# A nanobody against a DJ-1/PfpI domain-containing protein

The target is a DJ-1/PfpI domain-containing protein from Gammaproteobacteria.

Target sequence: MFIKNDGLSIIDDFQNRINNTIPVSQVNIADYDAIFYPGGFGLLSDLNTNEDFAKLAATHYENGGILAAVCHGPAGLLPVKLSSGEPLLASKSVTAFTREEEIDYGTIDDIPFLLEESLARNAAKYTKVQPWQVFVIEDDRVITGQNPASAHAVGEAIIKWLTV

Starting nanobody, numbered sequentially along the chain: QVQLVETGGGLVQPGGSLRLSCTASGFPIEFLNMNWVRQAPGKGLEWLSSIIWFFGLHGYADSVKGRFTISRDNAKNTLYLQMNSLQPDDTAVYFCAKEDGPFFGRIFDYWGQGTQVTVSS

The predicted pose of the binder on its target:
């Protein structure tokens, strides 16, 4: 999900984006202020290894852009490497969908890997709160929310960063 | 262990309107991808509309776009389908269903028992 700060509400922008998708290869990242990874089970199988999307996100971040993610969306940040060769997450404090929430949601046996464990190994810090509580971490334009209940708070944090 | 119960079906004249409700228990509907599906007599299932947990983003099948509106009330844990300009070929059993997959899955793991909508003069 690519976001431009053009005066529209962020919710209206999301609905417009889902109605008007384009291939990643056609995205001009200079036109956008933020990338938002909304999550979903299928992203664990594909987005965490997509090198083209990871390069796009790295360029965006290094140009001053915002990277935001919620639920399973932080999996999309795992492959992101900065121009220095360092993984983006190696210096970031993050959160994401927890093992407990995978169990409660009924997906623990269907996921290809446990996102909590991957982030604990690959990020500078992974933290969590009780299941289904609002929890958002902001670390140098990387914004992560633990679960679906955190989606609005992530959206509000994006707006805050865009107005600084 | 999500349970879904549809209500609001009935007999309506062509051009009329109905609002269907689907009350969920066992899990907050706010965090689910919810769907309306119908089955006309002697026909297969037809997907009509979805509303997802991510900011309530929603979509419609071409056959109902502009006539039907999906919505939810998270405080009541209830999904709605407002149906306008009903025609005889809208006659079907209407189900709400919870999706168990990512955005494009449409694999439904929990279903209601359905509510009958009949459009007839």
């Amino acid at each position: 999900m690519f976001i431009k700060n053009d005066g529209l509400s962020i919710i209206d922008d999301f609905q417009n984006r889902i109605n008007n998708t384009i291939p990643v290869s056609q995205v001009n990242i200079a036109d956008y202020d933020a990338i938002f990874y909304p999550g979903g089970f299928g992203l664990l199988s594909d987005l965490n290894t997509n090198e083209d999307f990871a390069k796009l996100a790295a360029t965006h971040y290094e140009n001053g852009g915002i990277l935001a993610a919620v639920c399973h969306g932080p999996a999309g940040l795992l492959p992101v490497k900065l121009s220095s060769g360092e993984p983006l997450l190696a210096s970031k404090s993050v959160t994401a969908f927890t093992r407990e929430e995978e169990i409660d949601y009924g997906t623990i046996d269907d996921i290809p890997f446990l996102l909590e464990e991957s982030l604990a190994r690959n990020a500078a810090k992974y933290t969590k709160v009780q299941p289904w509580q609002v929890f958002v971490i902001e670390d140098d334009r990387v914004i992560t929310g633990q679960n679906p209940a955190s989606a609005h708070a992530v959206g509000e944090a994006i707006i805050k960063w865009l107005t600084v | 262990q999500v349970q879904l119960v549809e209500t609001g079906g009935g007999l309506v004249q062509p051009g009329g309107s109905l609002r269907l409700s689907c009350t969920a228990s066992g899990f907050p509907i706010e965090f689910l991808n919810m769907n309306w599906v119908r089955q006309a007599p002697g026909k297969g299932l037809e997907w009509l509309s979805s509303i997802i947990w991510f900011f309530g983003l929603h979509g419609y099948a071409d056959s109902v776009k502009g006539r039907f509106t999906i919505s939810r009330d998270n405080a009541k844990n209830t999904l709605y389908l407002q149906m306008n300009s009903l025609q005889p070929d809208d006659t079907a059993v209407y189900f709400c269903a919870k999706e168990d997959g990512p955005f494009f899955g449409r694999i439904f793991d929990y279903w209601g028992q359905g509510t009958q909508v009949t459009v007839s003069s």

All structures and effects described here come from computation, not from experiment.

## The aromatic residues of CDR2 and CDR1

The binder's Trp53, in CDR2, rests against Pro38, Val70, Cys71 and Pro148 of the target. With serine in place of Trp53, does the binder attach better than the starting design, our reference?

Result: No, it is predicted to attach far less well. No reliable bound arrangement emerges, probably because a small, polar serine cannot cover the nonpolar surface that tryptophan does.

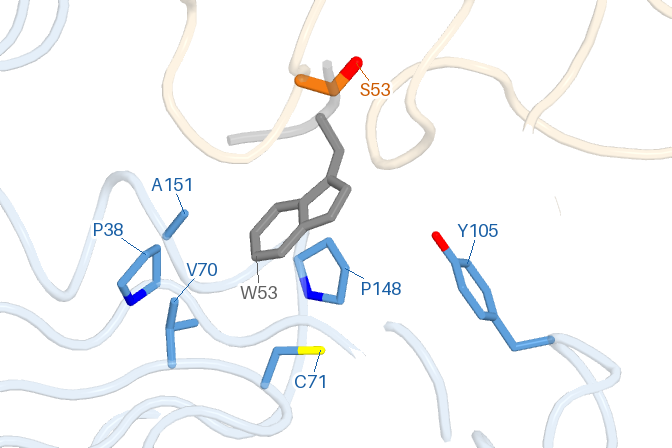
Serine (orange) in place of Trp53 (gray), overlaid on the reference pose, with target residues including Pro38, Val70 and Pro148 in blue. Throughout, dashed lines are the polar contacts of just the one model drawn; some don't hold up in repeat predictions, and the text doesn't count them.

Nearby, the binder's Phe55 sits among the target's Ile11, Phe14, Phe36, Ala151 and His152. Would a mutant with isoleucine in place of Phe55 outcompete the reference?

Result: No, it would be expected to lose badly. The mutant cannot be placed on the target with confidence. Isoleucine is hydrophobic too, so the ring's reach and flat shape seem to matter.

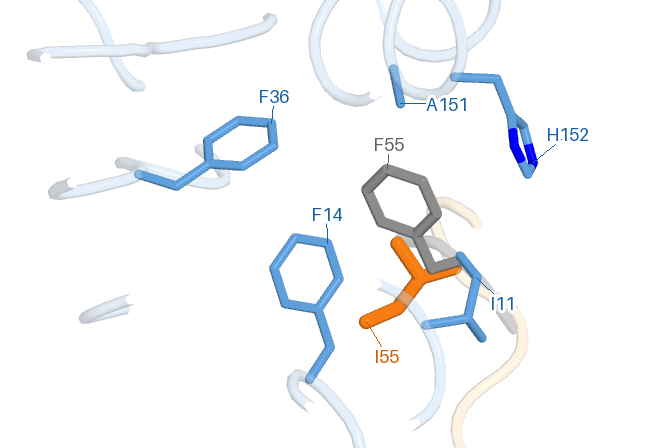
Isoleucine in place of Phe55, overlaid on the reference pose beside target Ile11, Phe14, Phe36 and His152.

The binder's Leu57 touches target Gln15 and Ile18 and shares target Phe14 with its neighbor Phe55. Does aspartate in place of Phe55, together with phenylalanine in place of Leu57, enhance affinity?

Result: No, predicted affinity is greatly diminished, and the binding geometry is uncertain. Burying a charge among hydrophobic residues is a likely cost, though the two mutations cannot be judged separately.

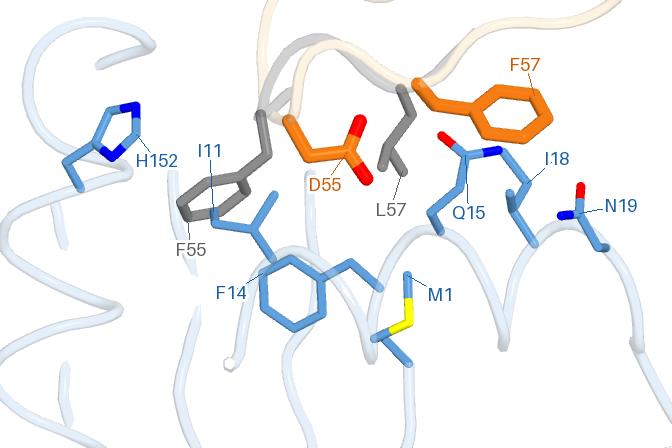
Aspartate in place of Phe55 and phenylalanine in place of Leu57, overlaid on the reference pose near target Phe14, Gln15 and Ile18.

In CDR1, the binder's Phe31 lies against target Trp132, Pro148 and Ala149 and makes a backbone hydrogen bond to target Tyr105. What is the call on methionine in place of Phe31: keep, cut or indifferent?

Result: Cut; modelled binding worsens sharply. No convincing complex forms, perhaps because flexible methionine gives this patch less firm support.

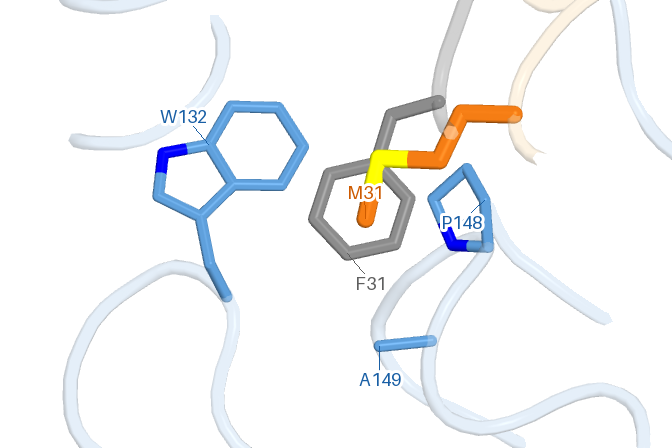
Methionine in place of Phe31, with target Trp132, Pro148 and Ala149.

## CDR3 and the hydrophobic patch under CDR2

The binder's Asp100, in CDR3, lies close to the target's Asp110. Does lysine in place of Asp100 improve complementarity?

Result: Yes, predicted binding improves, and this mutant becomes the reference. Lys100 forms a salt bridge with target Asp110, and the binder's Leu32 now reaches target Tyr105. Turning repulsion between like charges into attraction is the likely explanation.

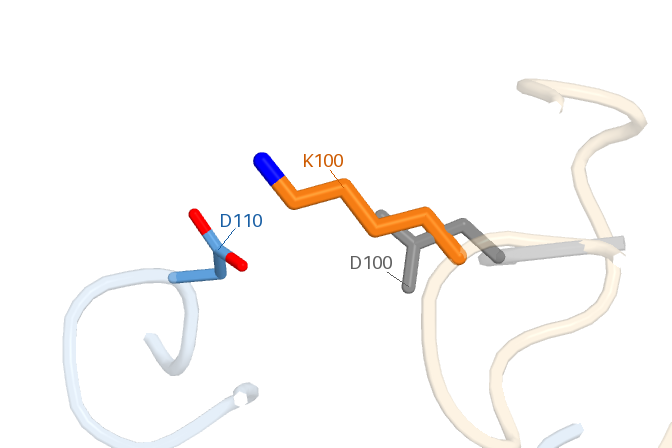
Lysine in place of Asp100, beside target Asp110.

Back in CDR2, Phe55 still nestles among target Ile11, Phe14, Phe36, Ala151 and His152. Valine in place of Phe55: keep or toss?

Result: Toss; computed binding is far worse, with no dependable placement on the target. Valine is shorter even than isoleucine and presumably leaves much of the ring's space empty.

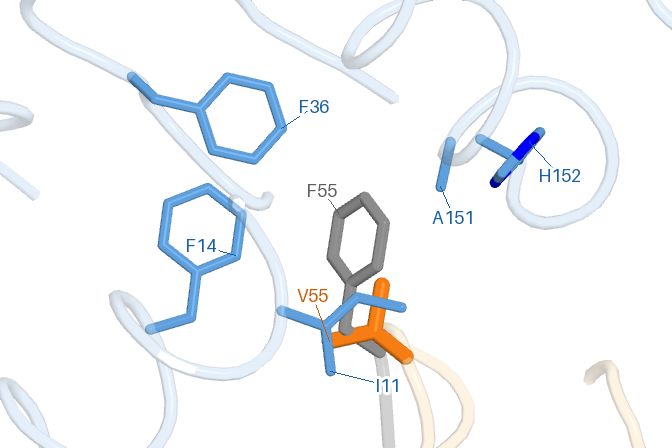
Valine in place of Phe55, with target Ile11, Phe14, Phe36 and His152.

In the reference, Trp53 meets target Val70, Cys71 and Pro148, while Pro102 in CDR3 leans on target Tyr105. With methionine in place of Trp53 and glutamine in place of Pro102, does the binder attach better?

Result: No, it is predicted to attach much less well, and its position is unresolved. Loss of the broad tryptophan ring would fit the serine mutant's result, but the glutamine may contribute too.

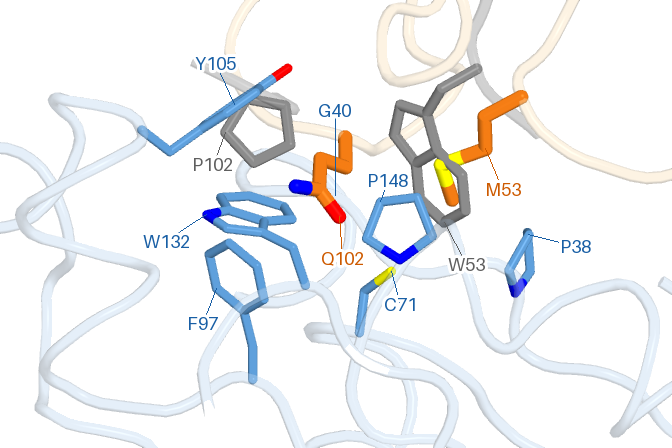
Methionine in place of Trp53 and glutamine in place of Pro102, near target Cys71, Tyr105 and Pro148.

The binder's Leu57 lies along a helical stretch of the target, at Phe14, Gln15 and Ile18. Would a mutant with aspartate in place of Leu57 outcompete the reference?

Result: No, the prediction is that it would lose. Asp57 retains only its contact with target Ile18. The binder's His58 loses its hydrogen bonds to target Gln15, and Phe55 parts from target Phe36. A short, charged side chain probably suits this surface poorly and unsettles its neighbors.

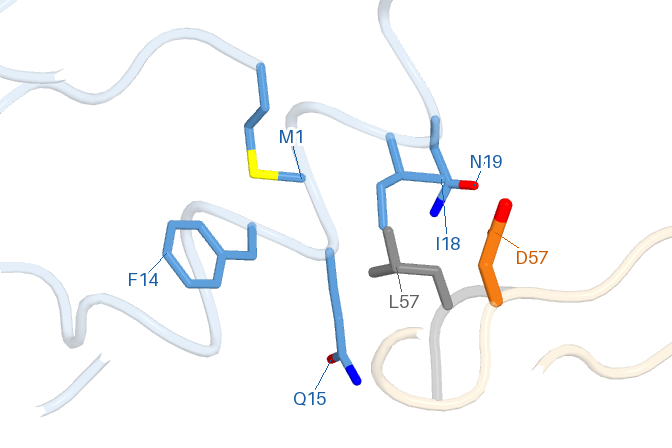
Aspartate in place of Leu57, with target Phe14, Gln15 and Ile18.

In CDR3, Pro102 touches target Tyr105 and Phe104 touches target Phe41. Does threonine in place of Pro102, with leucine in place of Phe104, enhance affinity?

Result: No, predicted affinity is comparable, and the reference stays. Thr102 remains against target Tyr105 and adds a hydrogen bond to target His72, while Leu104 makes no lasting contact. The gain and the loss may cancel, or both may be small.

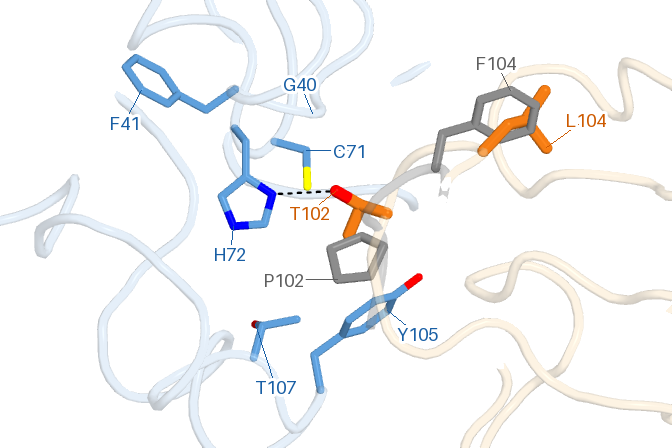
Threonine in place of Pro102 and leucine in place of Phe104, near target Phe41, His72 and Tyr105.

The binder's Leu32 rests on target Tyr105, and its Phe55 occupies the patch around target Phe14 and Phe36. What is the call on valine in place of Leu32 plus proline in place of Phe55: keep, cut or indifferent?

Result: Cut; predicted binding falls steeply, and no clear binding mode remains. Proline removes the ring and constrains the backbone, which could be enough given the other Phe55 mutants, but valine's share is unknown.

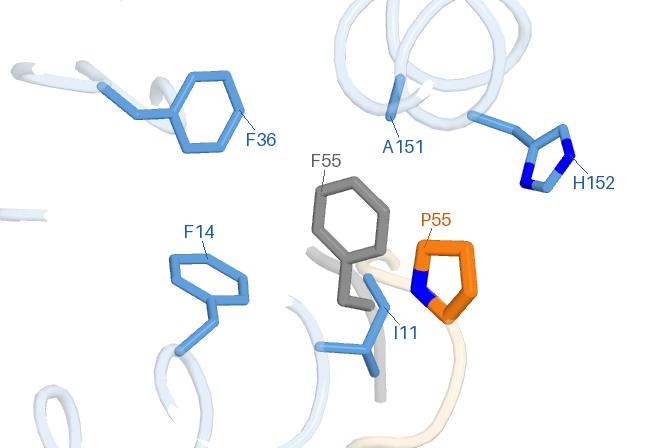
Proline in place of Phe55, with target Ile11, Phe14, Phe36 and His152.

## The loops around the target's Tyr105

The binder's Gly105, in CDR3, has no persistent contact with the target. Does aspartate in place of Gly105 improve the fit at the interface?

Result: Yes, computed binding improves, and this mutant is the new reference. Asp105 makes no stable contact either, but other binder residues gain some: Lys100 against target Asp110, Pro102 against target Cys71 and Phe104 against target Pro38. The effect seems indirect, perhaps because replacing a flexible glycine favors a loop shape that fits the target.

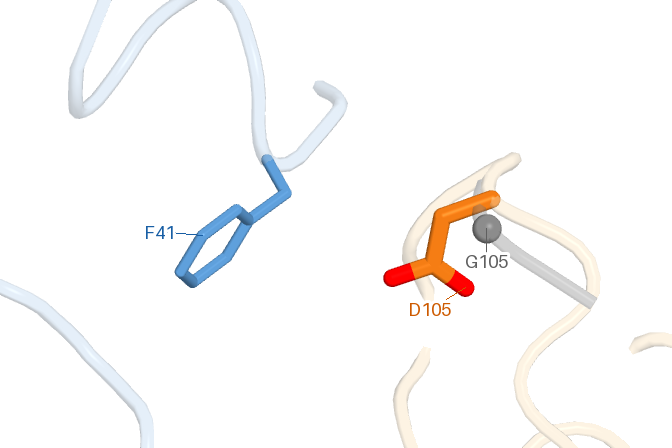
Aspartate in place of the binder's Gly105, with target Phe41.

The binder's Pro102 now sits against target Cys71, His72 and Tyr105. Phenylalanine in place of Pro102: keep or toss?

Result: Toss; modelled binding worsens. Phe102 holds those contacts and adds target Gly40, but the binder's Phe103 loses target His72 and Thr107, and its Phe104 loses target Pro38. The larger ring appears to gain room at its neighbors' expense.

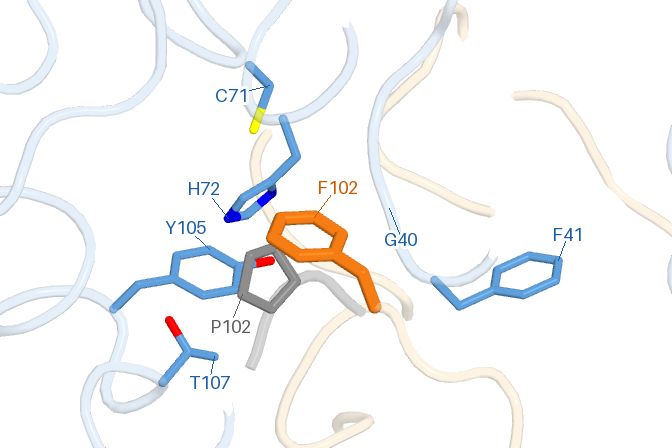
Phenylalanine in place of Pro102, with target Gly40, Cys71, His72 and Tyr105.

In CDR1, Leu32 still touches target Tyr105. With proline in place of Leu32, does the binder attach better than before?

Result: No, it is expected to attach far less well, and no trustworthy complex is found. Proline lacks both leucine's reach and a backbone amide hydrogen, so it may distort the loop that also carries Phe31.

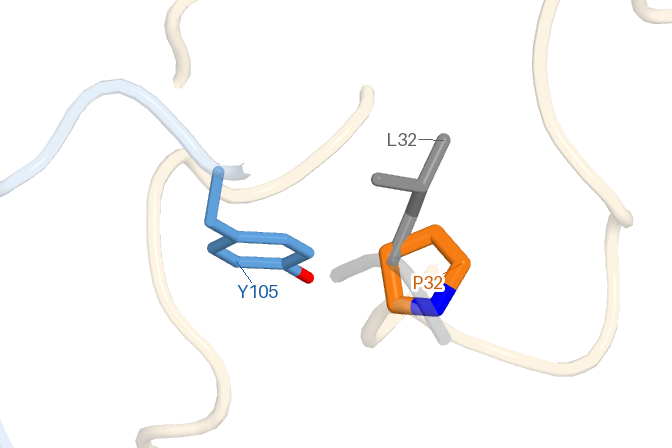
Proline in place of Leu32, beside target Tyr105.

## The flanks and centers of CDR2 and CDR1

In CDR2, Ile52 has no regular partner on the target, whereas His58 lies against target Gln15 and hydrogen-bonds to it through both backbone and side chain. Would a mutant with leucine in place of Ile52 and valine in place of His58 outcompete the reference?

Result: Yes, on the prediction it plausibly would, and both mutations pass into the reference. Val58 keeps only the backbone hydrogen bond to target Gln15, and Leu52 makes no consistent contact. The histidine side chain thus seems dispensable, but the contacts do not explain the gain, and neither mutation can be credited alone.

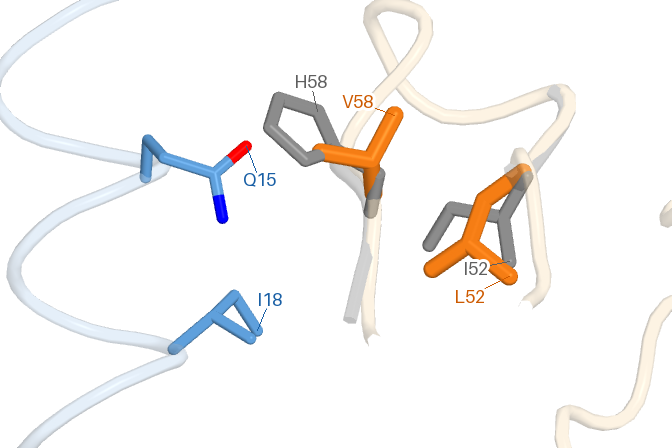
Leucine in place of Ile52 and valine in place of His58, with target Gln15 and Ile18.

The binder's Phe54 is surrounded by target Met1, Phe14, Phe36, Pro38 and Val70, while Gly101 in CDR3 only grazes target Tyr105 and Thr107. Does glutamate in place of Phe54, with tyrosine in place of Gly101, enhance affinity?

Result: No, computed affinity is much diminished. Glu54 keeps only target Pro38 and adds a hydrogen bond to the backbone of target Gly39. Tyr101 meets target Thr107 and Asp110, and Trp53 gains target Ala151. However, the binder's Leu57 leaves target Gln15 and Ile18, and its Lys100 sits less snugly against target Asp110. A charge in the hydrophobic pocket is the likelier cause, although the tyrosine is not tested alone.

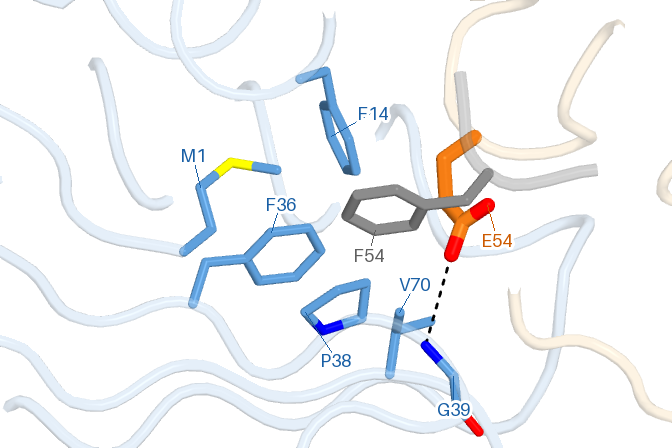
Glutamate in place of Phe54, with target Phe14, Phe36, Pro38, Gly39 and Val70.

In CDR1, Phe27 touches target Tyr105 and Trp132, and Phe31 covers target Trp132, Pro148 and Ala149. What is the call on leucine in place of Phe27 with isoleucine in place of Phe31: keep, cut or indifferent?

Result: Indifferent; predicted binding is about level, so the reference stands. Leu27 keeps target Trp132, while Ile31 touches target Tyr105, Trp132 and Pro148 and preserves the backbone hydrogen bond. Elsewhere in the binder, Trp53 gains target Ala151, but Phe55 loses target Phe14, Val58 its bond to target Gln15, and Phe104 target Gly39. In this setting position 31 need not be aromatic, and branched isoleucine may offer a firmness that methionine lacks.

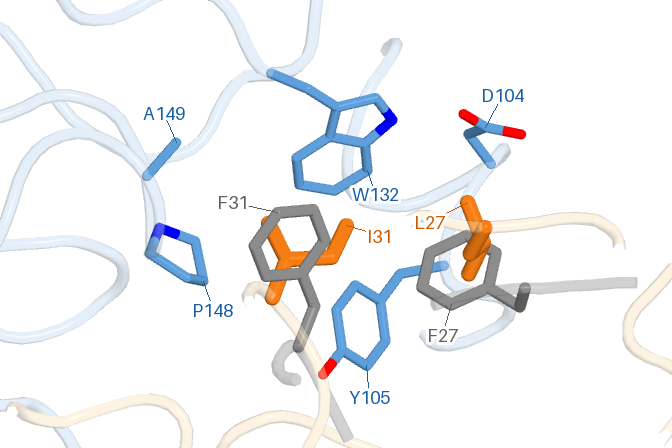
Leucine in place of Phe27 and isoleucine in place of Phe31, near target Tyr105, Trp132 and Pro148.

Next door, the binder's Leu32 leans on target Tyr105. Does isoleucine in place of Leu32 improve complementarity?

Result: No, modelled binding worsens. Ile32 still meets target Tyr105, but the binder's Phe27 loses target Tyr105 and Trp132. Its Lys100 trades close packing with target Asp110 for a hydrogen bond to the backbone of target Gly106. Branching nearer the backbone may shift CDR1, even though the side chain is no larger.

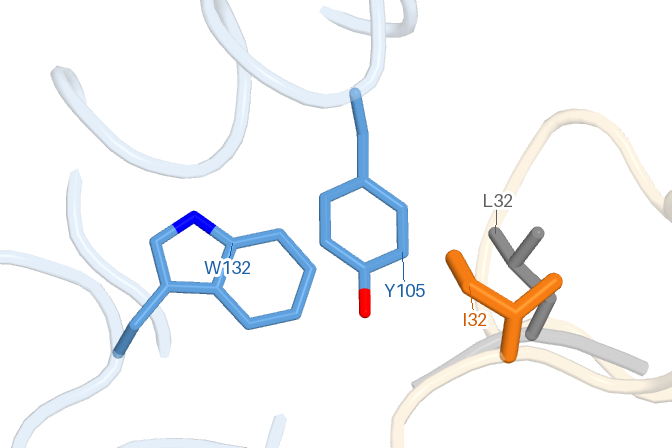
Isoleucine in place of Leu32, with target Tyr105 and Trp132.

The binder's Phe54 fills the pocket lined by target Met1, Phe14, Phe36, Pro38 and Val70. Tryptophan in place of Phe54: keep or toss?

Result: Toss; predicted binding is far worse. Trp54 touches the same target residues, so the contacts alone do not account for the drop. The larger ring may fit only with strain.

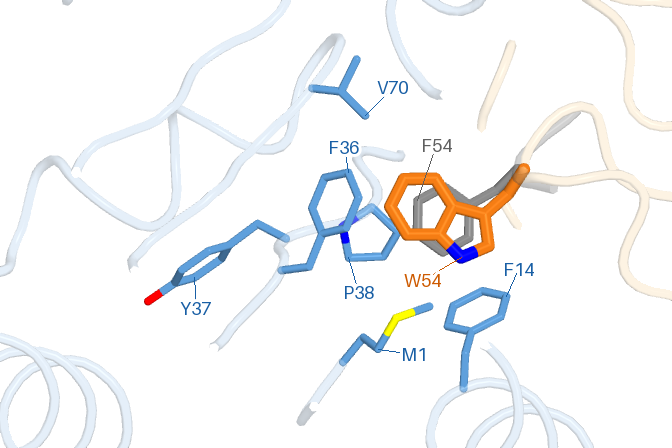
Tryptophan in place of Phe54, with target Met1, Phe14, Phe36, Pro38 and Val70.

## The whole interface

The best design overall has leucine in place of Ile52, valine in place of His58, lysine in place of Asp100 and aspartate in place of Gly105. It is predicted to bind far better than the starting design, and its interface is modelled with confidence.

Final sequence: QVQLVETGGGLVQPGGSLRLSCTASGFPIEFLNMNWVRQAPGKGLEWLSSILWFFGLVGYADSVKGRFTISRDNAKNTLYLQMNSLQPDDTAVYFCAKEKGPFFDRIFDYWGQGTQVTVSS

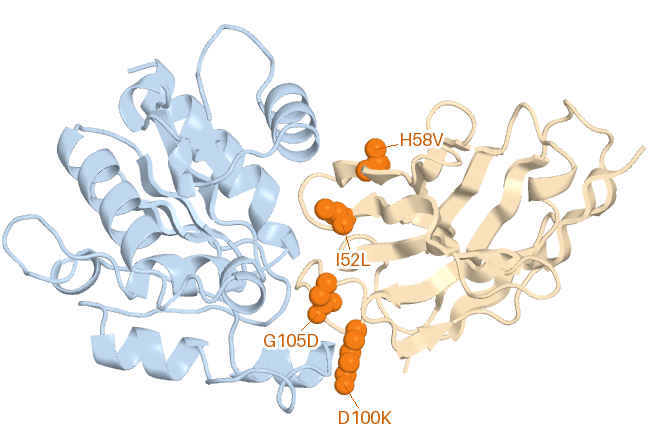
The final complex, with the target in pale blue, the binder in pale orange and the side chains that differ from the start as orange spheres.

What does this target want from a binder? The predictions favor a hydrophobic CDR2, with tryptophan at 53, phenylalanines at 54 and 55, and leucine at 57 covering the surface around target Phe14, Phe36 and Val70. Valine at 58, paired with leucine at 52, does well with just a backbone hydrogen bond.

In CDR1, they favor leucine at 32 and hydrophobic residues at 27 and 31 against target Trp132, either both phenylalanine or leucine with isoleucine. In CDR3, they favor a positive charge at 100 facing target Asp110, a compact residue at 102 that leaves room for the binder's Phe103 and Phe104, and aspartate over glycine at 105.

They weigh against acidic residues on the hydrophobic face of CDR2, smaller side chains at 53 or 55, bulkier rings at 54 or 102, methionine at 31, and proline or isoleucine at 32. At these positions, predicted binding depends on a side chain's shape as well as its hydrophobicity.